Reading side chains at an antibody interface with a DUF2283 protein

The binder, an antibody Fv, covers a surface of beta strands and adjoining loops on a bacterial DUF2283 domain-containing protein. This surface mixes hydrophobic side chains with acidic and basic ones.

Target sequence: MRIKYSPEVDILVIQFTDNPVYESEHLAEEGIVIDYDKNNDIARVEIFDWSQRREAEVPITGKFVLSSPSM

Starting heavy and light chains: VH: QVQLQESGPGLVKPSETLSLTCTVSGYTISRSSFLGWIRQPPGKGLEWIGSIFRLELTYYNPSLKTRVTISVDTSKNQFSLKLSSVTAADTAVYYCARLRFSINAFTDADTLTFEIWGQGTMVTVSS VL: QSALTQPPSASGSPGQSVTISCTGTSSDVKLIYGVSWYQQHPGKAPKLMIYEVYNRPSGVPDRFSGSKSGNTASLTVSGLQAEDEADYYCSSLANPLDAVFGGGTKLTVL

Predicted starting complex, target first:
């Protein structure tokens, strides 16, 4: 997990993997974009207007694998 | 399915203002949207004109900056380009596009990607 | 002049591989880390082929691949087909949020 802030656009990115983004969910009222890889796993979360926030709640629902799958 | 369609006059007289509208369907413009305009003179390469982010933050090609205005009308789900004081050098195909600004914490390289393009509209500047 | 230099042309025979380069011409070396590639057939809008240097969007064949070395990014088209004959553009950032396109490369399939 890596975190990067871009002051030019005021976006905080929380990135879990470097997998390519295949689909994005735009939570327009929250100012959040959730980026999914080809397996529908969350690759990164983009939090807009970061400097104006006191906290952010990301409504994520997903399945997390606690052990490595056979690959 | 996201679609973008340019509209506006195909002929503009020198010294007047070129005005184009991009109508967006299948996607609602919001504060998370990056939108842009690109042009291509006949037989030549692509030139970025400018971009708009968060409905109001604009970034313009330095060579055009004094003549360009990009704006968003969320009630019509449209964004627009105005280019003032046109000359024959402004004759080109004009494209609107949905952009993606990628912040990559693993590679530490930010990018601006032109994800979805309109069909383009030819604008001729002539007397 | 573009801050990104591409060869004006490239060519190959069907089934071969062709590589198109995109080199930063400014002291701003970071331009190459954030490269995207676009294919344009005559009379058509450009199409995104490669983003973030390496990644293919859905629907782009895996014979298209991207790479980088130093301040040069490359697009490689393997298994060359007649339909790959088109103009190819790279794009990157010259300054914070200022986009730049390369001059374009006309790819000819012999």
């Amino acid at each position: 997990m890596r975190i990067k802030y871009s002051p030019e656009v005021d976006i905080l990115v929380i990135q879990f993997t470097d997998n390519p983004v295949y689909e994005s969910e735009h939570l327009a009222e929250e100012g959040i974009v959730i980026d999914y890889d080809k397996n529908n796993d969350i690759a990164r979360v983009e939090i807009f207007d970061w400097s104006q926030r006191r906290e952010a709640e990301v409504p994520i629902t997903g399945k997390f694998v606690l052990s490595s799958p056979s690959m | 399915q996201v679609q973008l369609q340019e509209s506006g006059p195909g002929l503009v007289k020198p010294s007047e203002t070129l005005s184009l509208t991009c109508t967006v369907s299948g996607y609602t413009i919001s504060r998370s949207s990056f939108l842009g305009w690109i042009r291509q003179p006949p037989g030549k390469g692509l030139e970025w004109i400018g971009s708009i982010f968060r409905l109001e933050l604009t970034y313009y090609n330095p060579s055009l900056k004094t003549r360009v205005t990009i704006s968003v009308d969320t009630s019509k789900n449209q964004f627009s380009l105005k280019l003032s004081s046109v000359t024959a050098a402004d004759t080109a195909v004009y494209y609107c596009a949905r952009l993606r600004f990628s912040i990559n914490a693993f590679t530490d390289a930010d990018t601006l990607t032109f994800e979805i393009w309109g069909q383009g509209t030819m604008v001729t500047v002539s007397s | 002049q573009s801050a990104l230099t591409q060869p004006p042309s490239a060519s190959g025979s069907p089934g071969q591989s062709v590589t198109i380069s995109c080199t930063g011409t400014s002291s701003d070396v970071k331009l190459i880390y954030g490269v995207s590639w676009y294919q344009q057939h005559p009379g058509k809008a450009p199409k995104l082929m490669i983003y973030e240097v390496y990644n293919r969007p859905s629907g782009v064949p895996d014979r298209f691949s991207g790479s980088k070395s130093g301040n040069t990014a490359s697009l490689t088209v393997s298994g060359l087909q007649a339909e790959d004959e088109a103009d190819y553009y790279c794009s990157s950032l010259a300054n914070p949020l200022d986009a730049v396109f390369g001059g374009g490369t006309k790819l000819t399939v012999l």

Numbering runs sequentially along each chain, not by an antibody scheme. Binder residues are marked heavy or light, and all others belong to the target. The structures and binding effects here are computed estimates that still await experimental testing.

At the start, heavy CDR-H3 lies across the strands near Lys4, Val13 and Gln15. Heavy CDR-H1 and CDR-H2 face Val9, Phe48 and Asp49, while light CDR-L2 sits beside Pro20. Each mutant is made from the running best and compared with it.

Problem: How does heavy Y59W, in CDR-H2, compare with the starting design?

Solution: It ranks higher and becomes the running best. Heavy Tyr59 hydrogen-bonds to the Glu8 backbone, whereas tryptophan rests against Val9. Covering this hydrophobic side chain with a broad ring may outweigh both the lost bond and heavy Phe34's lost contact with Phe48.

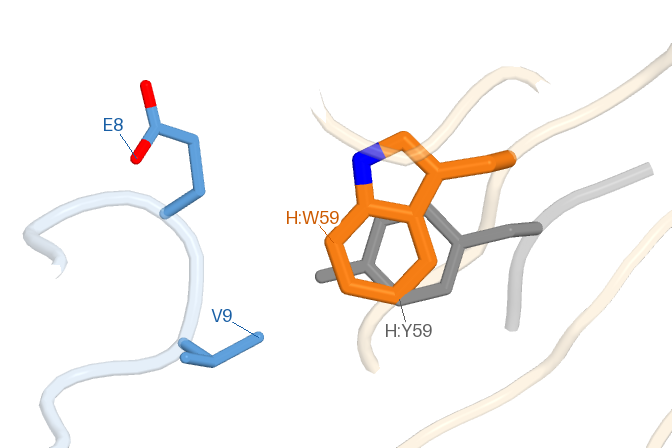
Heavy Y59W beside Glu8 and Val9, with the old side chain gray, the new one orange and target residues blue. Each close-up shows one of several predicted models, with close polar atoms joined by dashes; the discussion ignores those that don't recur across predictions.

Problem: What follows from heavy F106N in CDR-H3?

Solution: Predicted affinity decreases sharply, and phenylalanine stays. Heavy Phe106 lies against Arg2, Gln15, Phe16, Thr17 and Asp18, and its backbone hydrogen-bonds to Arg2. Asparagine reaches only Asp18, forming a hydrogen bond there while heavy Asn104 loses its own. A small amide apparently cannot replace the ring's wide coverage.

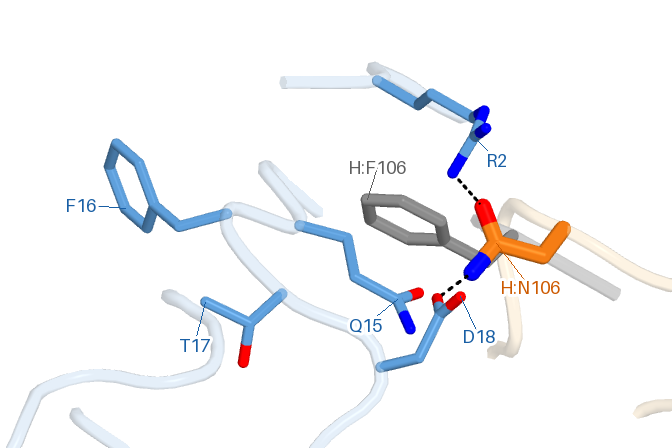
Heavy F106N with Arg2, Gln15, Phe16, Thr17 and Asp18.

Problem: How does heavy S32Y + light Y54R fare?

Solution: The mutant is a better predicted binder, and both replacements carry forward. In CDR-H1, heavy Tyr32 keeps serine's contact with Phe48 and adds Gly31. In CDR-L2, light Tyr54 has no lasting contact, but arginine pairs with the Asp18 carboxylate, hydrogen-bonds to that residue's backbone and leans on Pro20. Elsewhere, heavy Phe34 meets Val9 and heavy Arg54 loses its salt bridge to Asp10. Either added coverage or charge pairing could explain the gain.

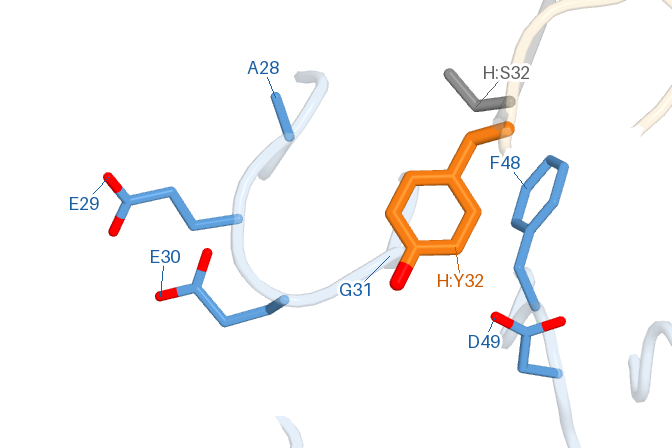
Heavy S32Y near Gly31, Phe48 and Asp49.

Problem: Does heavy T28S, in CDR-H1, matter?

Solution: The ranking is about the same, so the running best stands. Neither side chain holds a contact with the target, which probably leaves the removed methyl group little to do.

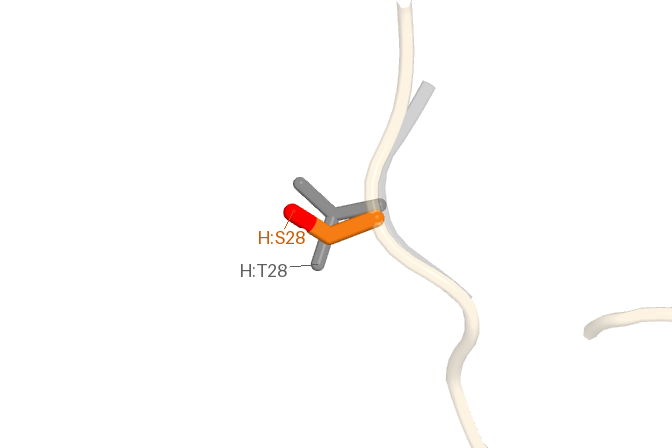
Heavy T28S, with no target residue close enough to draw.

Problem: What does heavy T107V do in CDR-H3?

Solution: It is inferior by the score and is dropped. Heavy Thr107 only grazes Asp18, and valine makes no stable contact. So small a difference hardly explains the result, though a hydroxyl may suit this polar setting better than a methyl.

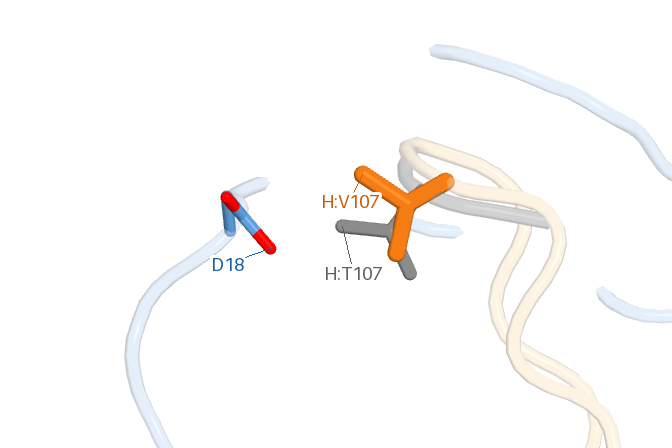
Heavy T107V near Asp18.

Problem: Where does heavy R31K + F101V rank?

Solution: It ranks lower, and neither replacement is kept. In CDR-H1, heavy Lys31 retains arginine's salt bridge to Asp49. In CDR-H3, heavy Val101 still touches Val9, as phenylalanine does, but light Leu97 loses its contact with Val9. Thinner hydrophobic cover is a plausible cause, although the replacements are not tested separately.

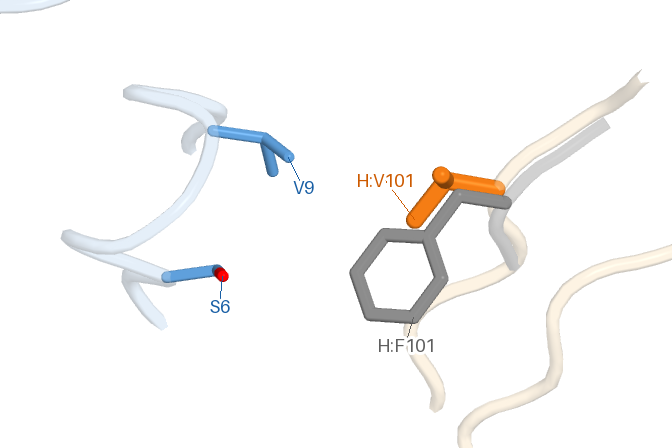
Heavy F101V with Ser6 and Val9.

Problem: What comes of reversing a CDR-H3 charge with heavy D108R?

Solution: Predicted affinity is essentially unchanged, and aspartate remains. In the running best, heavy Asp108 only brushes Lys4, and arginine finds no regular partner. The long side chain may simply avoid the like charge.

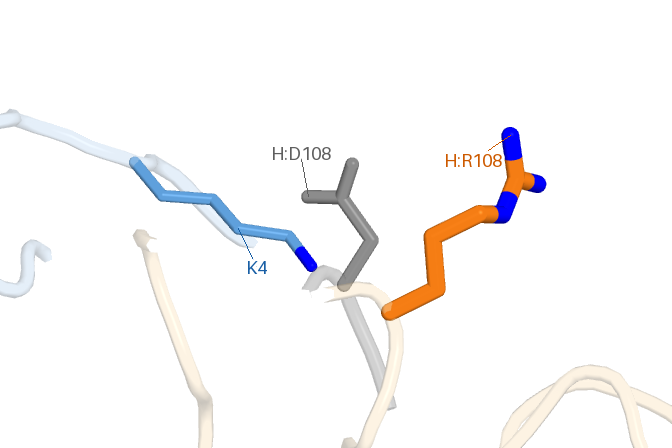
Heavy D108R near Lys4.

Problem: How does heavy A105I + light R54F compare?

Solution: The pair is computed to be unfavorable and is discarded. In CDR-H3, heavy Ala105 sits against Arg2 and Gln15, with a backbone hydrogen bond to Gln15. Isoleucine keeps these and adds Ile3, Lys4 and Val13, but heavy Ile103 loses Ser6 and Ile11, and heavy Phe106 loses its bond to Arg2. Light Phe54 gives up arginine's hold on Asp18 and Pro20. Crowding, the missing salt bridge or both may be responsible.

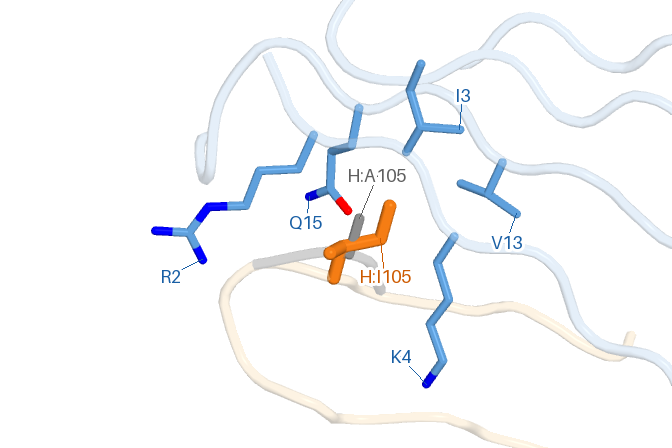
Heavy A105I among Arg2, Ile3, Lys4, Val13 and Gln15.

Problem: What is the effect of heavy W59F?

Solution: The mutant ranks about level, and tryptophan is retained. Phenylalanine only skims Glu8 and Val9, where tryptophan sits firmly on Val9. Both rings lack tyrosine's hydroxyl, so shedding that group may matter as much as ring size, but the contacts do not settle this.

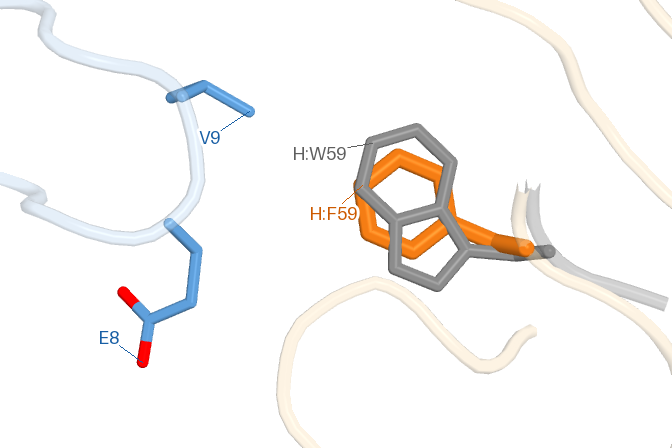
Heavy W59F beside Glu8 and Val9.

Problem: How does heavy F53V + N104Y perform?

Solution: It is a much poorer predicted binder, so both are rejected. In CDR-H2, heavy Phe53 touches Val9 and Phe48, and valine reaches neither, though heavy Phe34 picks up Ile11 and Phe48. In CDR-H3, heavy Asn104 has only glancing contacts, while tyrosine lies on Gln15 and hydrogen-bonds to Asp18. However, heavy Ile103 loses its backbone bond to Arg44, and heavy Ala105 no longer nestles against Gln15. Lost aromatic cover and a disturbed loop are both possible causes.

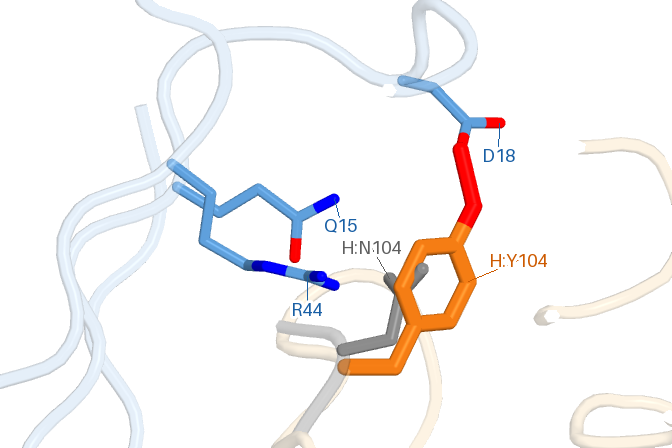
Heavy N104Y with Gln15, Asp18 and Arg44.

Problem: What happens with heavy Y32F?

Solution: The ranking barely moves, and tyrosine stays. Both rings contact Gly31 and Phe48, suggesting that the hydroxyl contributes little.

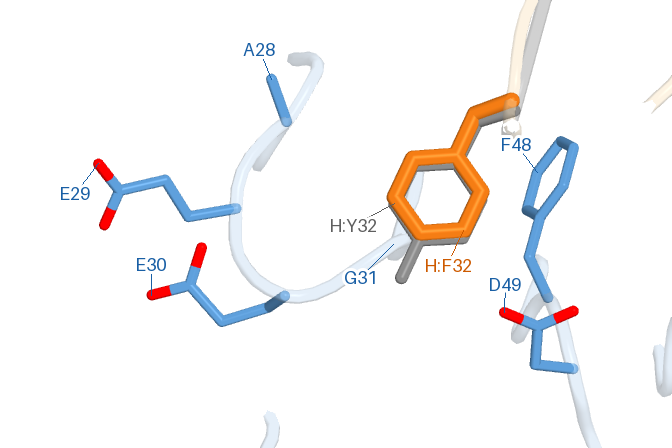
Heavy Y32F near Gly31, Phe48 and Asp49.

Problem: What is the outcome of heavy A105T + light Y51A?

Solution: Predicted affinity decreases, and the running best holds. Heavy Thr105 keeps alanine's contacts, adds Lys4 and Val13, and makes a further hydrogen bond to Gln15. In the framework, light Ala51 loses tyrosine's faint contact with Val21. Light Ser58 gains Tyr22, while light Pro96 loses Glu8. The branched threonine may fit poorly, or the missing ring may have supported its neighbors.

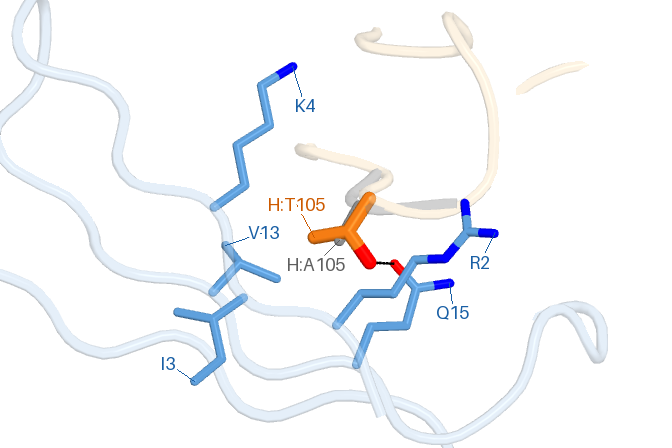
Heavy A105T among Arg2, Ile3, Lys4, Val13 and Gln15.

Problem: Does heavy R54K, in CDR-H2, alter the ranking?

Solution: It ranks much the same and is not adopted. Heavy Arg54 is only loosely in touch with Val9, Asp10 and Asp49, whereas lysine forms salt bridges to both aspartates. The cost of stripping water from these charges may offset their attraction.

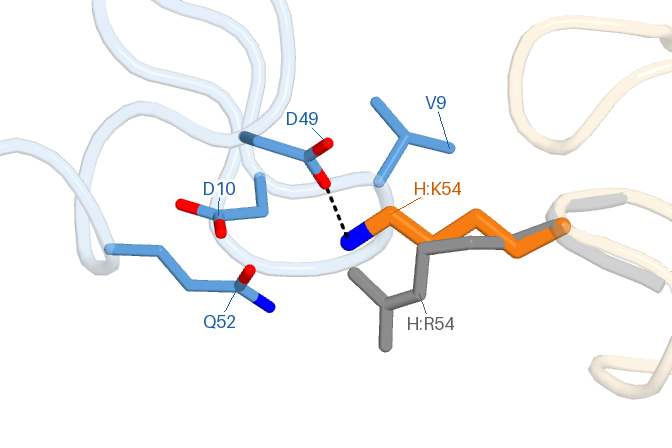
Heavy R54K with Val9, Asp10, Asp49 and Gln52.

Problem: How does heavy R31S compare?

Solution: It is about equal by the score, and arginine remains. Serine gives up the salt bridge to Asp49 and forms nothing in its place, so that charge pair seems to add little.

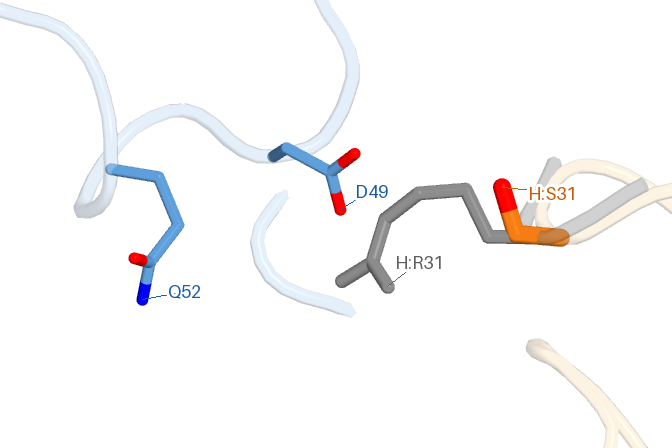
Heavy R31S near Asp49 and Gln52.

Problem: What does light N55G do in CDR-L2?

Solution: Predicted affinity increases, making this mutant the running best. Light Asn55 touches Pro20 and Val21 and hydrogen-bonds to the Val21 backbone, while glycine scarcely reaches Pro20. Elsewhere, heavy Ser102 gains a hydrogen bond to Arg44. The local contacts do not explain the gain, though glycine's backbone freedom may let the Fv settle more comfortably.

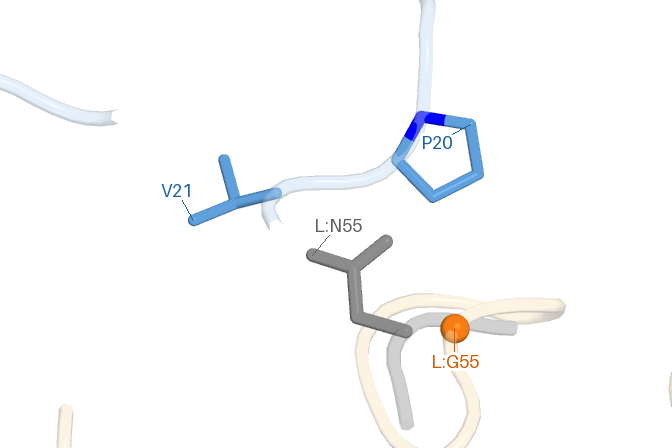
Light N55G beside Pro20 and Val21.

Problem: How does heavy I103R, in CDR-H3, fare?

Solution: It ranks lower, so isoleucine stays. Heavy Ile103 fits among Lys4, Ser6, Ile11 and Val13. Arginine trades this for hydrogen bonds to Ser6 and the Tyr5 backbone. Its neighbors pick up contacts with Lys4 and Ser6, but heavy Asp110 loses its salt bridge to Lys4. A positive charge probably suits this partly hydrophobic spot beside a lysine poorly.

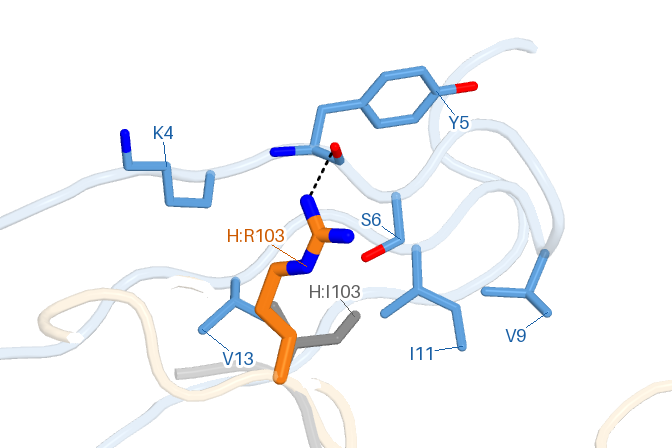
Heavy I103R with Lys4, Tyr5, Ser6, Ile11 and Val13.

Problem: What results from heavy A105Q?

Solution: It is computed to be strongly unfavorable and is set aside. Glutamine keeps alanine's backbone bond to Gln15, presses against Arg2, Ile3 and Lys4, and hydrogen-bonds to their backbones and that of Val13. Yet heavy Ile103 loses Ser6 and Ile11, and heavy Ser102 loses Arg44. The longer side chain appears to make its contacts by displacing the loop.

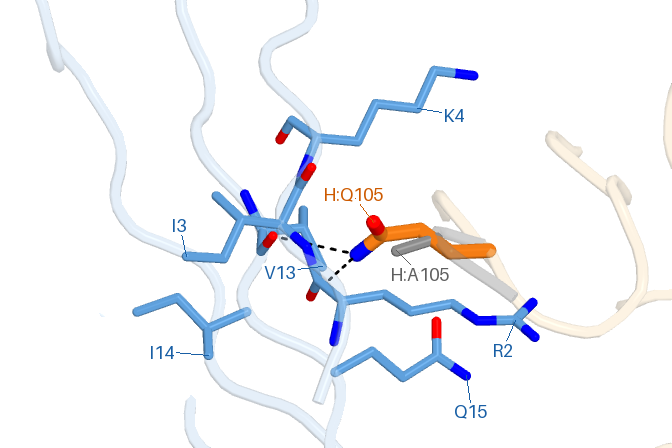
Heavy A105Q among Arg2, Ile3, Lys4, Val13, Ile14 and Gln15.

Problem: Where does heavy A105Y rank?

Solution: It ranks far lower, and alanine is kept. The ring lies against Arg2, Ile3 and Lys4, and the backbone bond to Gln15 survives. Heavy Tyr32 gains a hydrogen bond to Asp49, but the bonds from heavy Ser102 to Arg44 and heavy Phe106 to Arg2 disappear. Every larger residue tried here belongs to a lower-ranked mutant, which suggests that space is tight.

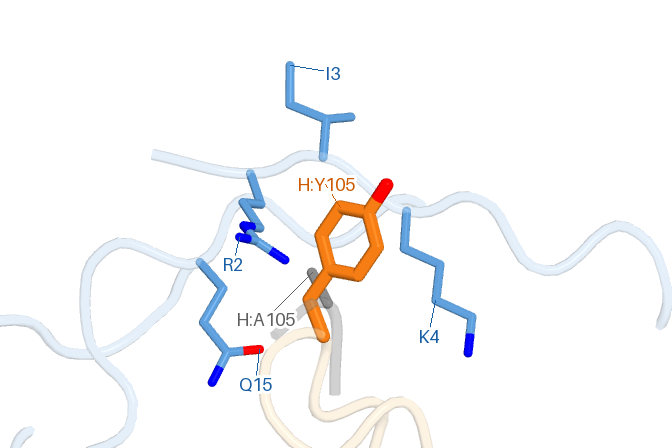
Heavy A105Y with Arg2, Ile3, Lys4 and Gln15.

The best design overall carries heavy S32Y + Y59W and light Y54R + N55G. It ranks far above the start, and its interface is predicted with confidence.

Final heavy and light chains: VH: QVQLQESGPGLVKPSETLSLTCTVSGYTISRYSFLGWIRQPPGKGLEWIGSIFRLELTWYNPSLKTRVTISVDTSKNQFSLKLSSVTAADTAVYYCARLRFSINAFTDADTLTFEIWGQGTMVTVSS VL: QSALTQPPSASGSPGQSVTISCTGTSSDVKLIYGVSWYQQHPGKAPKLMIYEVRGRPSGVPDRFSGSKSGNTASLTVSGLQAEDEADYYCSSLANPLDAVFGGGTKLTVL

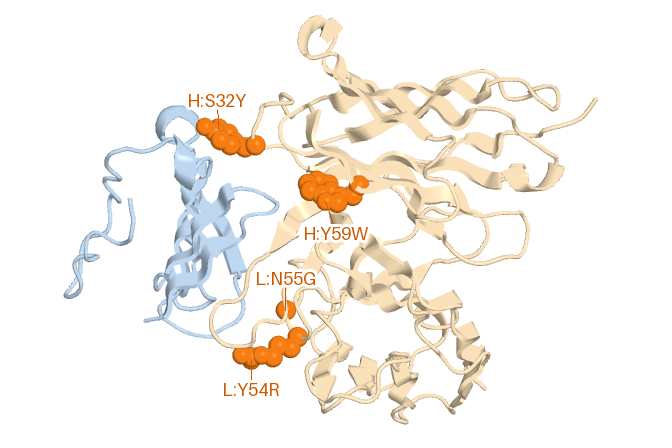
The final complex, with the target pale blue, the binder pale orange and side chains that differ from the start as orange spheres.

On this target, the predictions favor a CDR-H3 that fits closely against the strands: hydrophobic heavy Ile103 by Ile11 and Val13, small heavy Ala105 by Arg2 and Gln15, and aromatic heavy Phe106 spanning Arg2 and Gln15 through Asp18. Heavy position 107 does better with threonine than valine.

Around Val9 and Phe48 they favor aromatic cover, with tryptophan or phenylalanine at heavy 59 and tyrosine or phenylalanine at heavy 32. Support for phenylalanine at heavy 53 and 101, and for the ring at heavy 32 over serine, comes only from paired replacements. So does support for light Arg54 opposite Asp18. Beside Pro20, glycine is favored at light 55. Heavy 28, 31, 54 and 108 tolerate the replacements tried.

The predictions argue against bulk at heavy 105, positive charge at heavy 103 and a small polar residue at heavy 106. They also caution against adding hydrogen bonds at the expense of the loop's existing fit.